Designing a nanobody against a ketosteroid isomerase-like protein

Aromatic rings and acidic side chains ask different things of a binder. Rings offer greasy surfaces to pack against, while acids need water or polar partners. This site, on a ketosteroid isomerase-like protein from Microbacterium, has both: helices and strands rich in tyrosine and tryptophan, beside loops full of aspartate.

The target sequence: MDDREKTDAAARAWVEKYVTAWRTNDPADIGALFTPDVEYRFEPWEEPIRGSEAITAEWIKRADDPGTYEFTWDVAGVDGSRAFIEAETRYDDGNHYRNMWVVDLADDGRARRFTEWWMKQRE

The starting nanobody: EVQLVESGGGLVQAGGSLRLFCAASGFRISRSNMAWLRQAPGKRREWVALILYNGQIEYADSVKDRFTISRDNAKNTVSLQMNSLKPEDTAIYFCARMRRLYRGLWGQGTQVTVSS

Here is the predicted structure of the unmutated complex.
Amino acid sequence: MDDREKTDAAARAWVEKYVTAWRTNDPADIGALFTPDVEYRFEPWEEPIRGSEAITAEWIKRADDPGTYEFTWDVAGVDGSRAFIEAETRYDDGNHYRNMWVVDLADDGRARRFTEWWMKQRE
Amino acid sequence: EVQLVESGGGLVQAGGSLRLFCAASGFRISRSNMAWLRQAPGKRREWVALILYNGQIEYADSVKDRFTISRDNAKNTVSLQMNSLKPEDTAIYFCARMRRLYRGLWGQGTQVTVSS
């Protein structure tokens, strides 16, 4: 198995865990996504949130209710331990977003760095 | 149509109390994380109080023990009881439906002015 296939598979597994955490909003599920010293940016221009406790607190303040959104995604590419995910988020109120996720994976499959771009779908 | 409409603002003397109301339509607040935010002139909008769908509540340190968030699922409303008001609480207050990607389904806001 080449390294690109390994990173692609790890990224898909990580996104599935992320989607589970998004559905449950359970601190254990959220914390399992990240290394202890992770850097997480909900927007690319923000200072990163560091560490799983701080990420959990911010995640809870932003939590979506289960069943109020649909998320579709695919791995667009990989480079080393980094994966690029293209996605869409459709909320039940008609708001649509196009998402680009950039995640750097540790050897154990947890993210050590994660940055989100999300743009509201025009028209 | 999804809407949030705030009400209950006004002029009050320091030490006084106000109760704000937020009426939601187009969705059920019982299944949503709801918040109050405020924006003072020339300042960034700041988080004030949060009530999660599971009933968990959090407050900003600056309002803790003075403000109480609650919701009435039957009326589909969220309230903010504000006691011991200070001039620094003067702001436009917004009710918001919290979402991961969506920072701002909120109403037009209601002005609270606290005079000394």

Numbering is sequential along each chain, with no antibody scheme. All structures and binding outcomes here are computed, and none has been measured.

At the start, the binder's third binding loop, CDR3, makes most of the contacts. Its R97 and R99 pair with target aspartates, while R100, L101 and Y102 lie against aromatic residues. Each step mutates the best design so far, called the parent, and is compared with it. Mutations always refer to the binder.

The first step, R99P in CDR3, is predicted to impair binding. The arginine packs against target Y91 and forms salt bridges with D92 and D93; with proline, the model cannot place the binder reliably. Lost charge and a constrained backbone could both contribute. The parent stays.

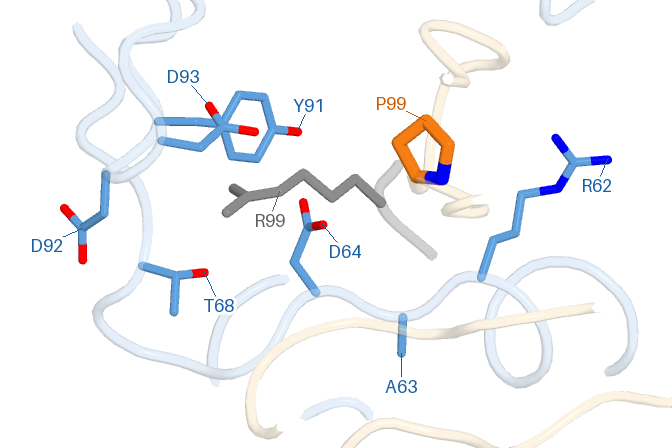
R99P near target Y91, D92 and D93, with the old side chain in gray, the new one in orange and target residues in blue. Only one of the repeated predictions is pictured each time, with dashes for its possible hydrogen bonds; the discussion ignores those that don't recur across predictions.

With R97Y, also in CDR3, predicted affinity increases. A salt bridge to target D92 gives way to a hydrogen bond with D93. In CDR1, binder R31 engages target D65 and the P66 backbone, while binder S32 releases D65 and R99 loses its bridge to D93. The benefit may come from this wider rearrangement. The mutant becomes the parent.

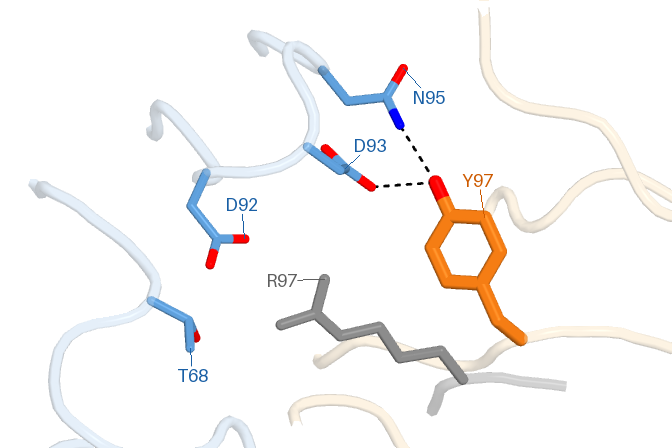
R97Y beside target D92 and D93.

G26R/Y53H/Y97L, spanning all three binding loops, is less likely to bind, by the model. In the parent, G26 only grazes target D93, Y97 hydrogen-bonds to it, and Y53 lies along target residues A63 to P66 while bonding to N25. The mutant has no dependable pose, so blame cannot be assigned, and it is dropped.

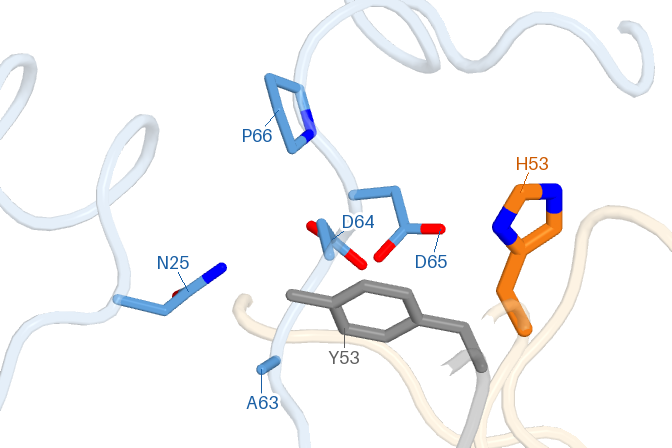
Y53H with target N25 and the loop from A63 to P66.

Predicted affinity decreases with Y53K/Y97F, and the pose is again uncertain. Phenylalanine lacks the hydroxyl available for bonding to target D93, and lysine replaces the flat ring lying along the target loop. Either could matter, and neither is kept.

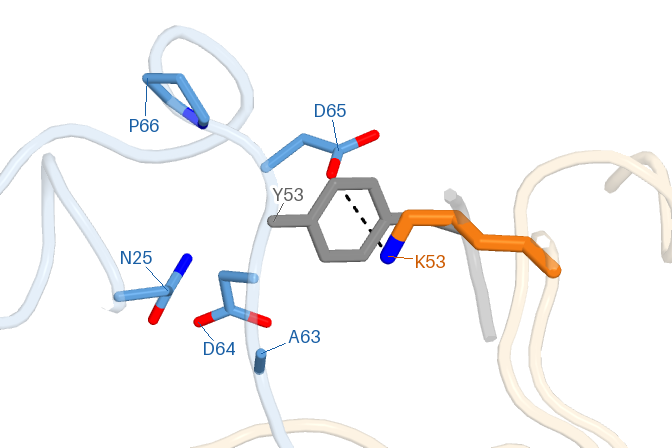
Y53K with target N25, D64 and D65.

L101N leaves predicted binding about the same. Leucine packs against target T89, Y91, Y97 and W118. Asparagine keeps T89 and Y91 and adds hydrogen bonds to target Y91 and N99, so polar contacts seem to offset the lost packing. The parent retains leucine.

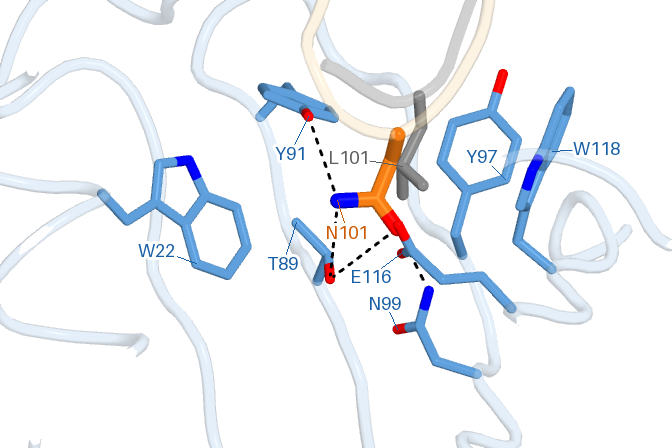
L101N among target T89, Y91, N99 and W118.

R31K is predicted to impair binding, although it preserves the charge. Arginine packs on target D65 and T68, pairs with D65 and hydrogen-bonds to the P66 backbone, whereas lysine only brushes D65. Arginine's broad guanidinium group probably reaches these partners together in a way a single amine cannot. R31 stays.

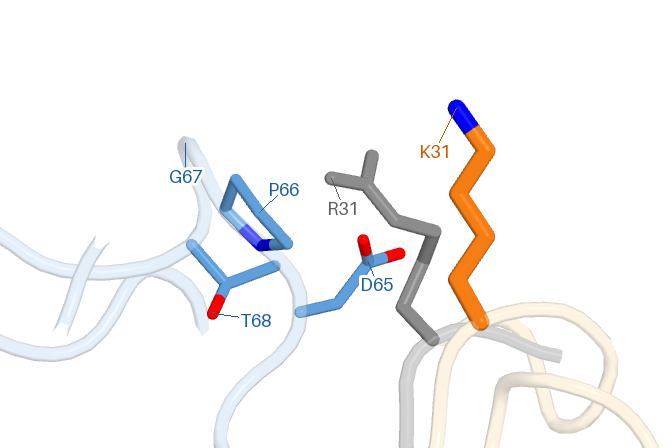
R31K beside target D65, P66 and T68.

For R103Q in CDR3, the model sees little change in binding. The arginine hardly meets target E43, while glutamine hydrogen-bonds to target E58 and R62 and packs on R62. These added contacts bring no evident advantage, and the parent is unchanged.

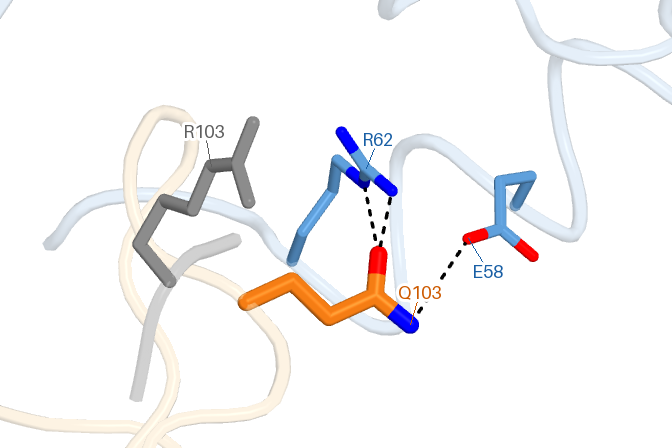
R103Q near target E58 and R62, with the old binder laid onto the new pose.

Y53H/Y97L/R99L is far less likely to bind, by the model, and no reliable pose emerges. It removes the tyrosines that bond to target N25 and D93, along with the arginine that pairs with D92. Losing so many polar partners plausibly leaves the acidic loops poorly matched. The set is discarded.

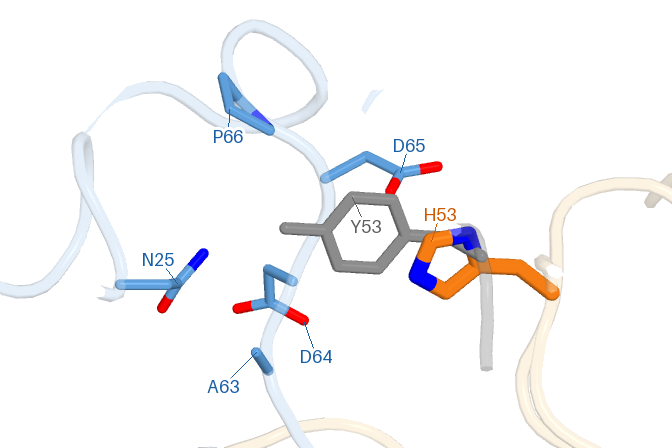
Y53H against target N25 and residues A63 to P66.

With L52A/R99Q/L101G, predicted affinity decreases. In CDR2, alanine loses leucine's packing on target I60 and K61. Glutamine trades the D92 salt bridge for hydrogen bonds to target D93, N95 and Y97, and glycine gives up the packing around Y91 and W118. The new bonds apparently cannot cover the combined losses, so the parent stands.

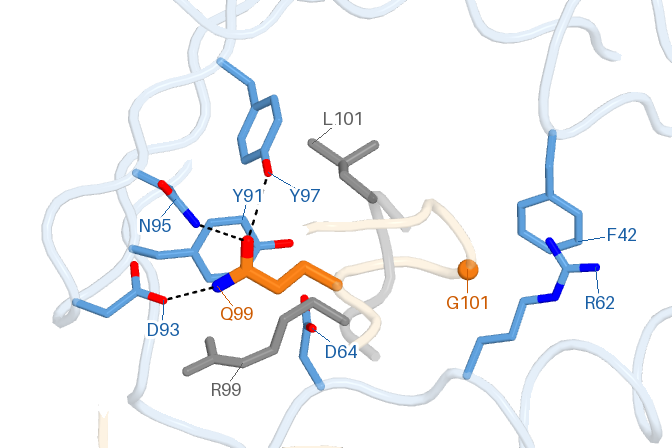
R99Q and L101G with target Y91, D93, N95 and Y97.

G26D/Y53V makes little difference to predicted binding. Aspartate finds no lasting partner, and valine retains only target D65 from the tyrosine's broad contact. Meanwhile, binder R99 regains its bridge to D93, and N33 shifts its backbone partner from A63 to I60. Y53 thus looks replaceable in this setting, but the pair is not adopted.

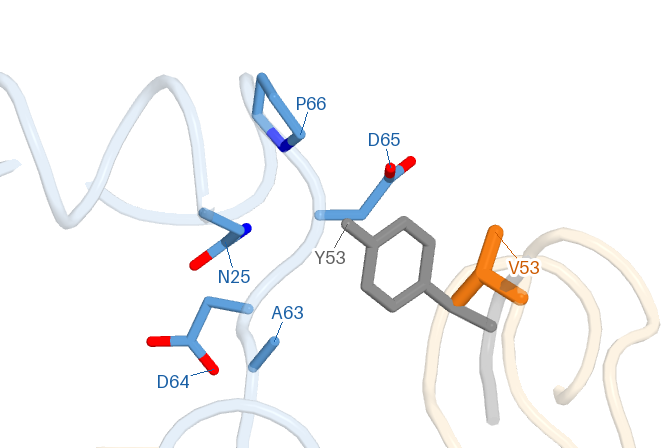
Y53V beside target N25, D64 and D65.

R103P is predicted to improve binding. In place of a glancing contact with target E43, proline packs on W118. Binder R99 also reaches target D64 and the T68 backbone, though L101 loses its packing on Y91. A compact nonpolar ring suits a tryptophan face, and it may also steady CDR3. This is the new parent.

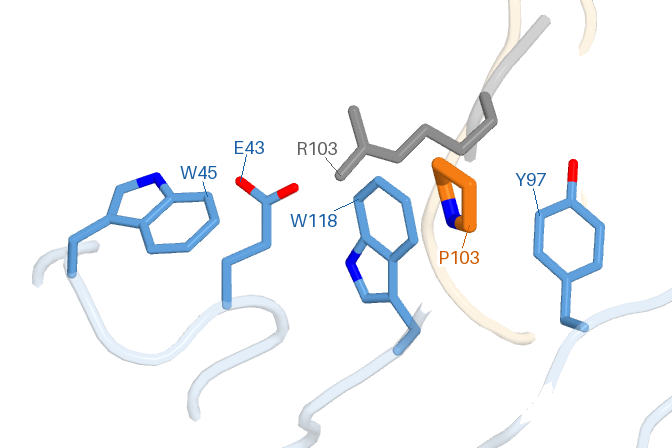
R103P near target E43 and W118.

On this parent, L101N decreases predicted affinity. Leucine now packs on target W22, T89 and W101. Asparagine makes the same contacts as in its earlier appearance, giving up both tryptophans, and binder V2 and R99 lose packing on D93 and D64. The swap may cost more because leucine has different neighbors here. It is not kept.

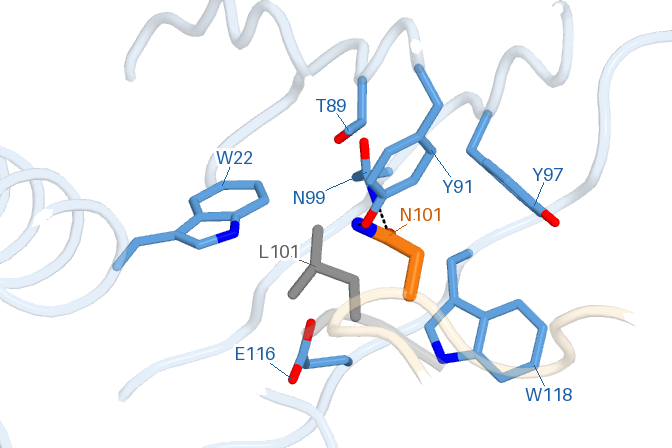
L101N among target W22, T89, Y91 and N99.

G26A, in CDR1, is less likely to bind, by the model. Both residues merely skim target D93, so the contacts do not explain the result. Glycine stays.

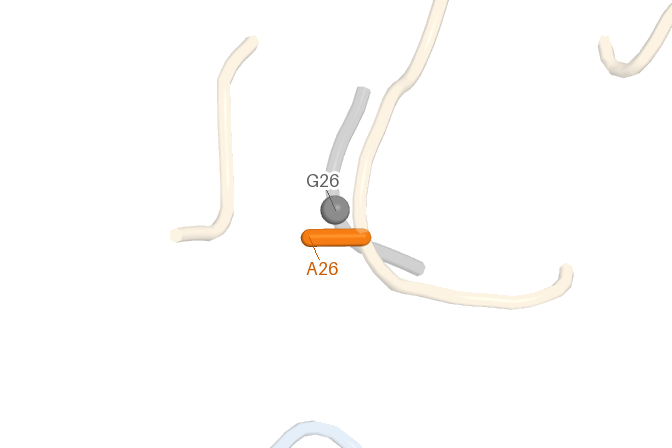
G26A, with no target residue close enough to be drawn.

Predicted affinity increases with R100L in CDR3. Arginine hydrogen-bonds to target Y18 and Y40 and packs on W22, F42 and W59. Leucine packs on Y18, W22 and W59 and preserves the backbone bonds to R62 and D64. Elsewhere, binder N33 gains a bond to the I60 backbone, while L52 loses its packing. Filling this aromatic pocket without burying a charge is probably the advantage. L100 is carried forward.

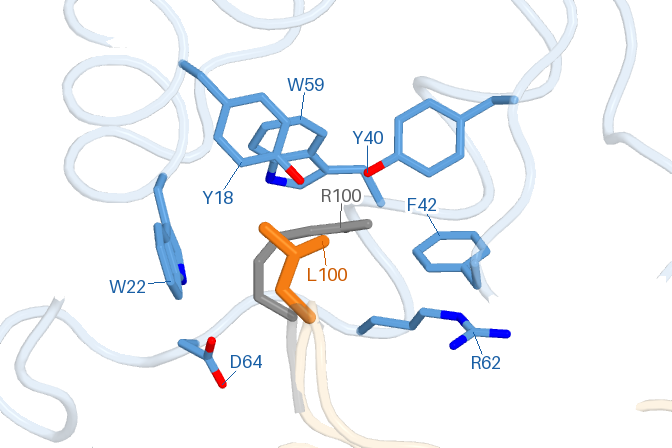
R100L among target Y18, W22, Y40 and W59.

M98E/L100R/Y102G is predicted to impair binding severely. Glutamate loses methionine's packing on target R62, and glycine loses tyrosine's on target Y91 and Y97. Arginine returns to the pocket and forms a salt bridge with E116, yet that does not rescue the design. The previous step suggests that losing L100 is part of the cost. All three are dropped.

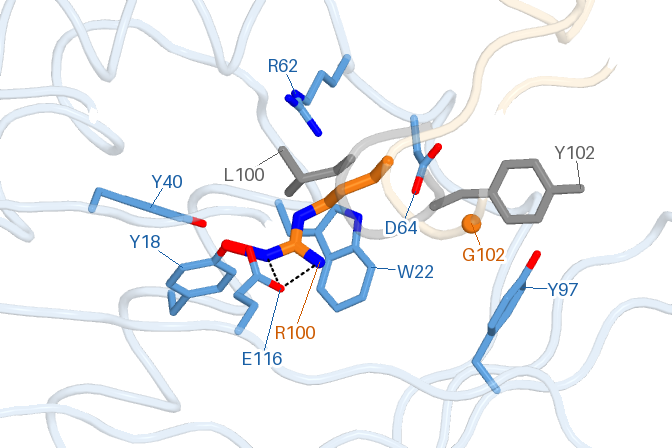
L100R and Y102G with target Y18, W22, Y97 and E116.

E58D/L101N/G104P is more likely to bind, by the model. Binder position 58 has no stable contact with either acid, and P104 only brushes target R62. Asparagine still touches W22, as leucine did, but now hydrogen-bonds to target Y18 and E116. L100 may have freed those polar groups, which R100 can occupy, although the three mutations cannot be separated. Together they form the new parent.

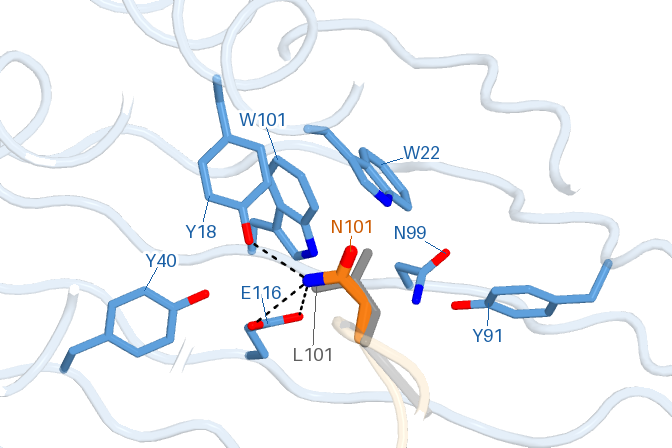
L101N with target Y18, W22 and E116.

With R31M, predicted affinity decreases sharply. Methionine only grazes target D65, T68 and D92, and can form neither the salt bridge to D65 nor arginine's bond to the P66 backbone. Together with the lysine result, this suggests that both the charge and the shape of guanidinium matter. R31 remains.

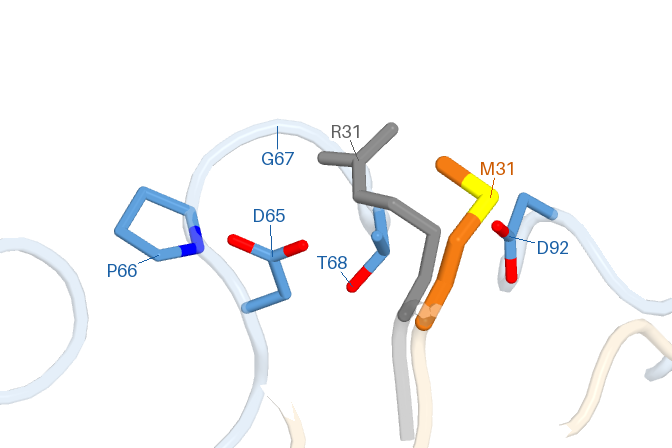
R31M near target D65, P66 and T68.

Y97R/Y102G is predicted to improve binding. Arginine replaces a hydrogen bond and packing at target D93 with salt bridges to D92 and D93. Glycine surrenders the tyrosine's packing on target Y91, Y97 and W118 and its bonds to D93 and N95. Binder F27 now packs on D93 and R99 on target Y97, while N101 lets go of E116. Better charge pairing may outweigh the lost ring, but neither mutation is tested alone on this parent. Both are kept.

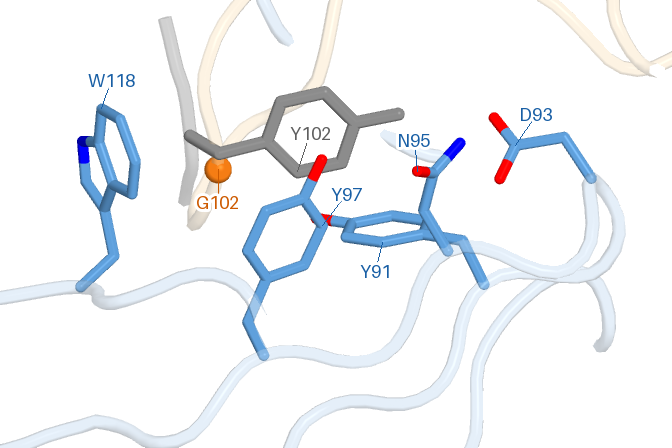
Y102G near target Y91, N95, Y97 and W118.

That design is the best of the run, with a confidently modelled interface and far better predicted binding than the start. It carries E58D/R100L/L101N/Y102G/R103P/G104P, with position 97 back at arginine.

The final nanobody: EVQLVESGGGLVQAGGSLRLFCAASGFRISRSNMAWLRQAPGKRREWVALILYNGQIDYADSVKDRFTISRDNAKNTVSLQMNSLKPEDTAIYFCARMRLNGPPLWGQGTQVTVSS

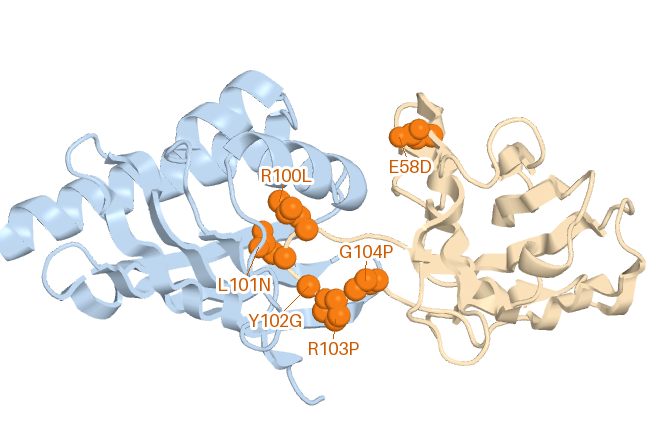
The final complex, with the target in pale blue, the binder in pale orange and side chains that differ from the start as orange spheres.

For this target, the predictions favor positive charge at the acidic loops and uncharged side chains among the rings. Binder position 31 wants arginine, facing target D65 and the P66 backbone. Arginines at binder 97 and 99 meet D92 and D93, though tyrosine at 97 is preferred on the starting design. Leucine at 100 fits among target Y18, W22 and W59, with its backbone bonded to R62 and D64, and proline at 103 rests on W118. Binder N33 and Y53 support the interface along target residues 60 to 66.

Other choices depend on their neighbors. Asparagine at binder 101 belongs to a predicted gain only when it reaches target Y18, alongside L100 and P104, and glycine at 102 only when it arrives with R97. The model argues against lysine or methionine at 31, proline at 99, alanine at 26, a return to arginine at 100, and removing several polar contacts with the acidic loops at once.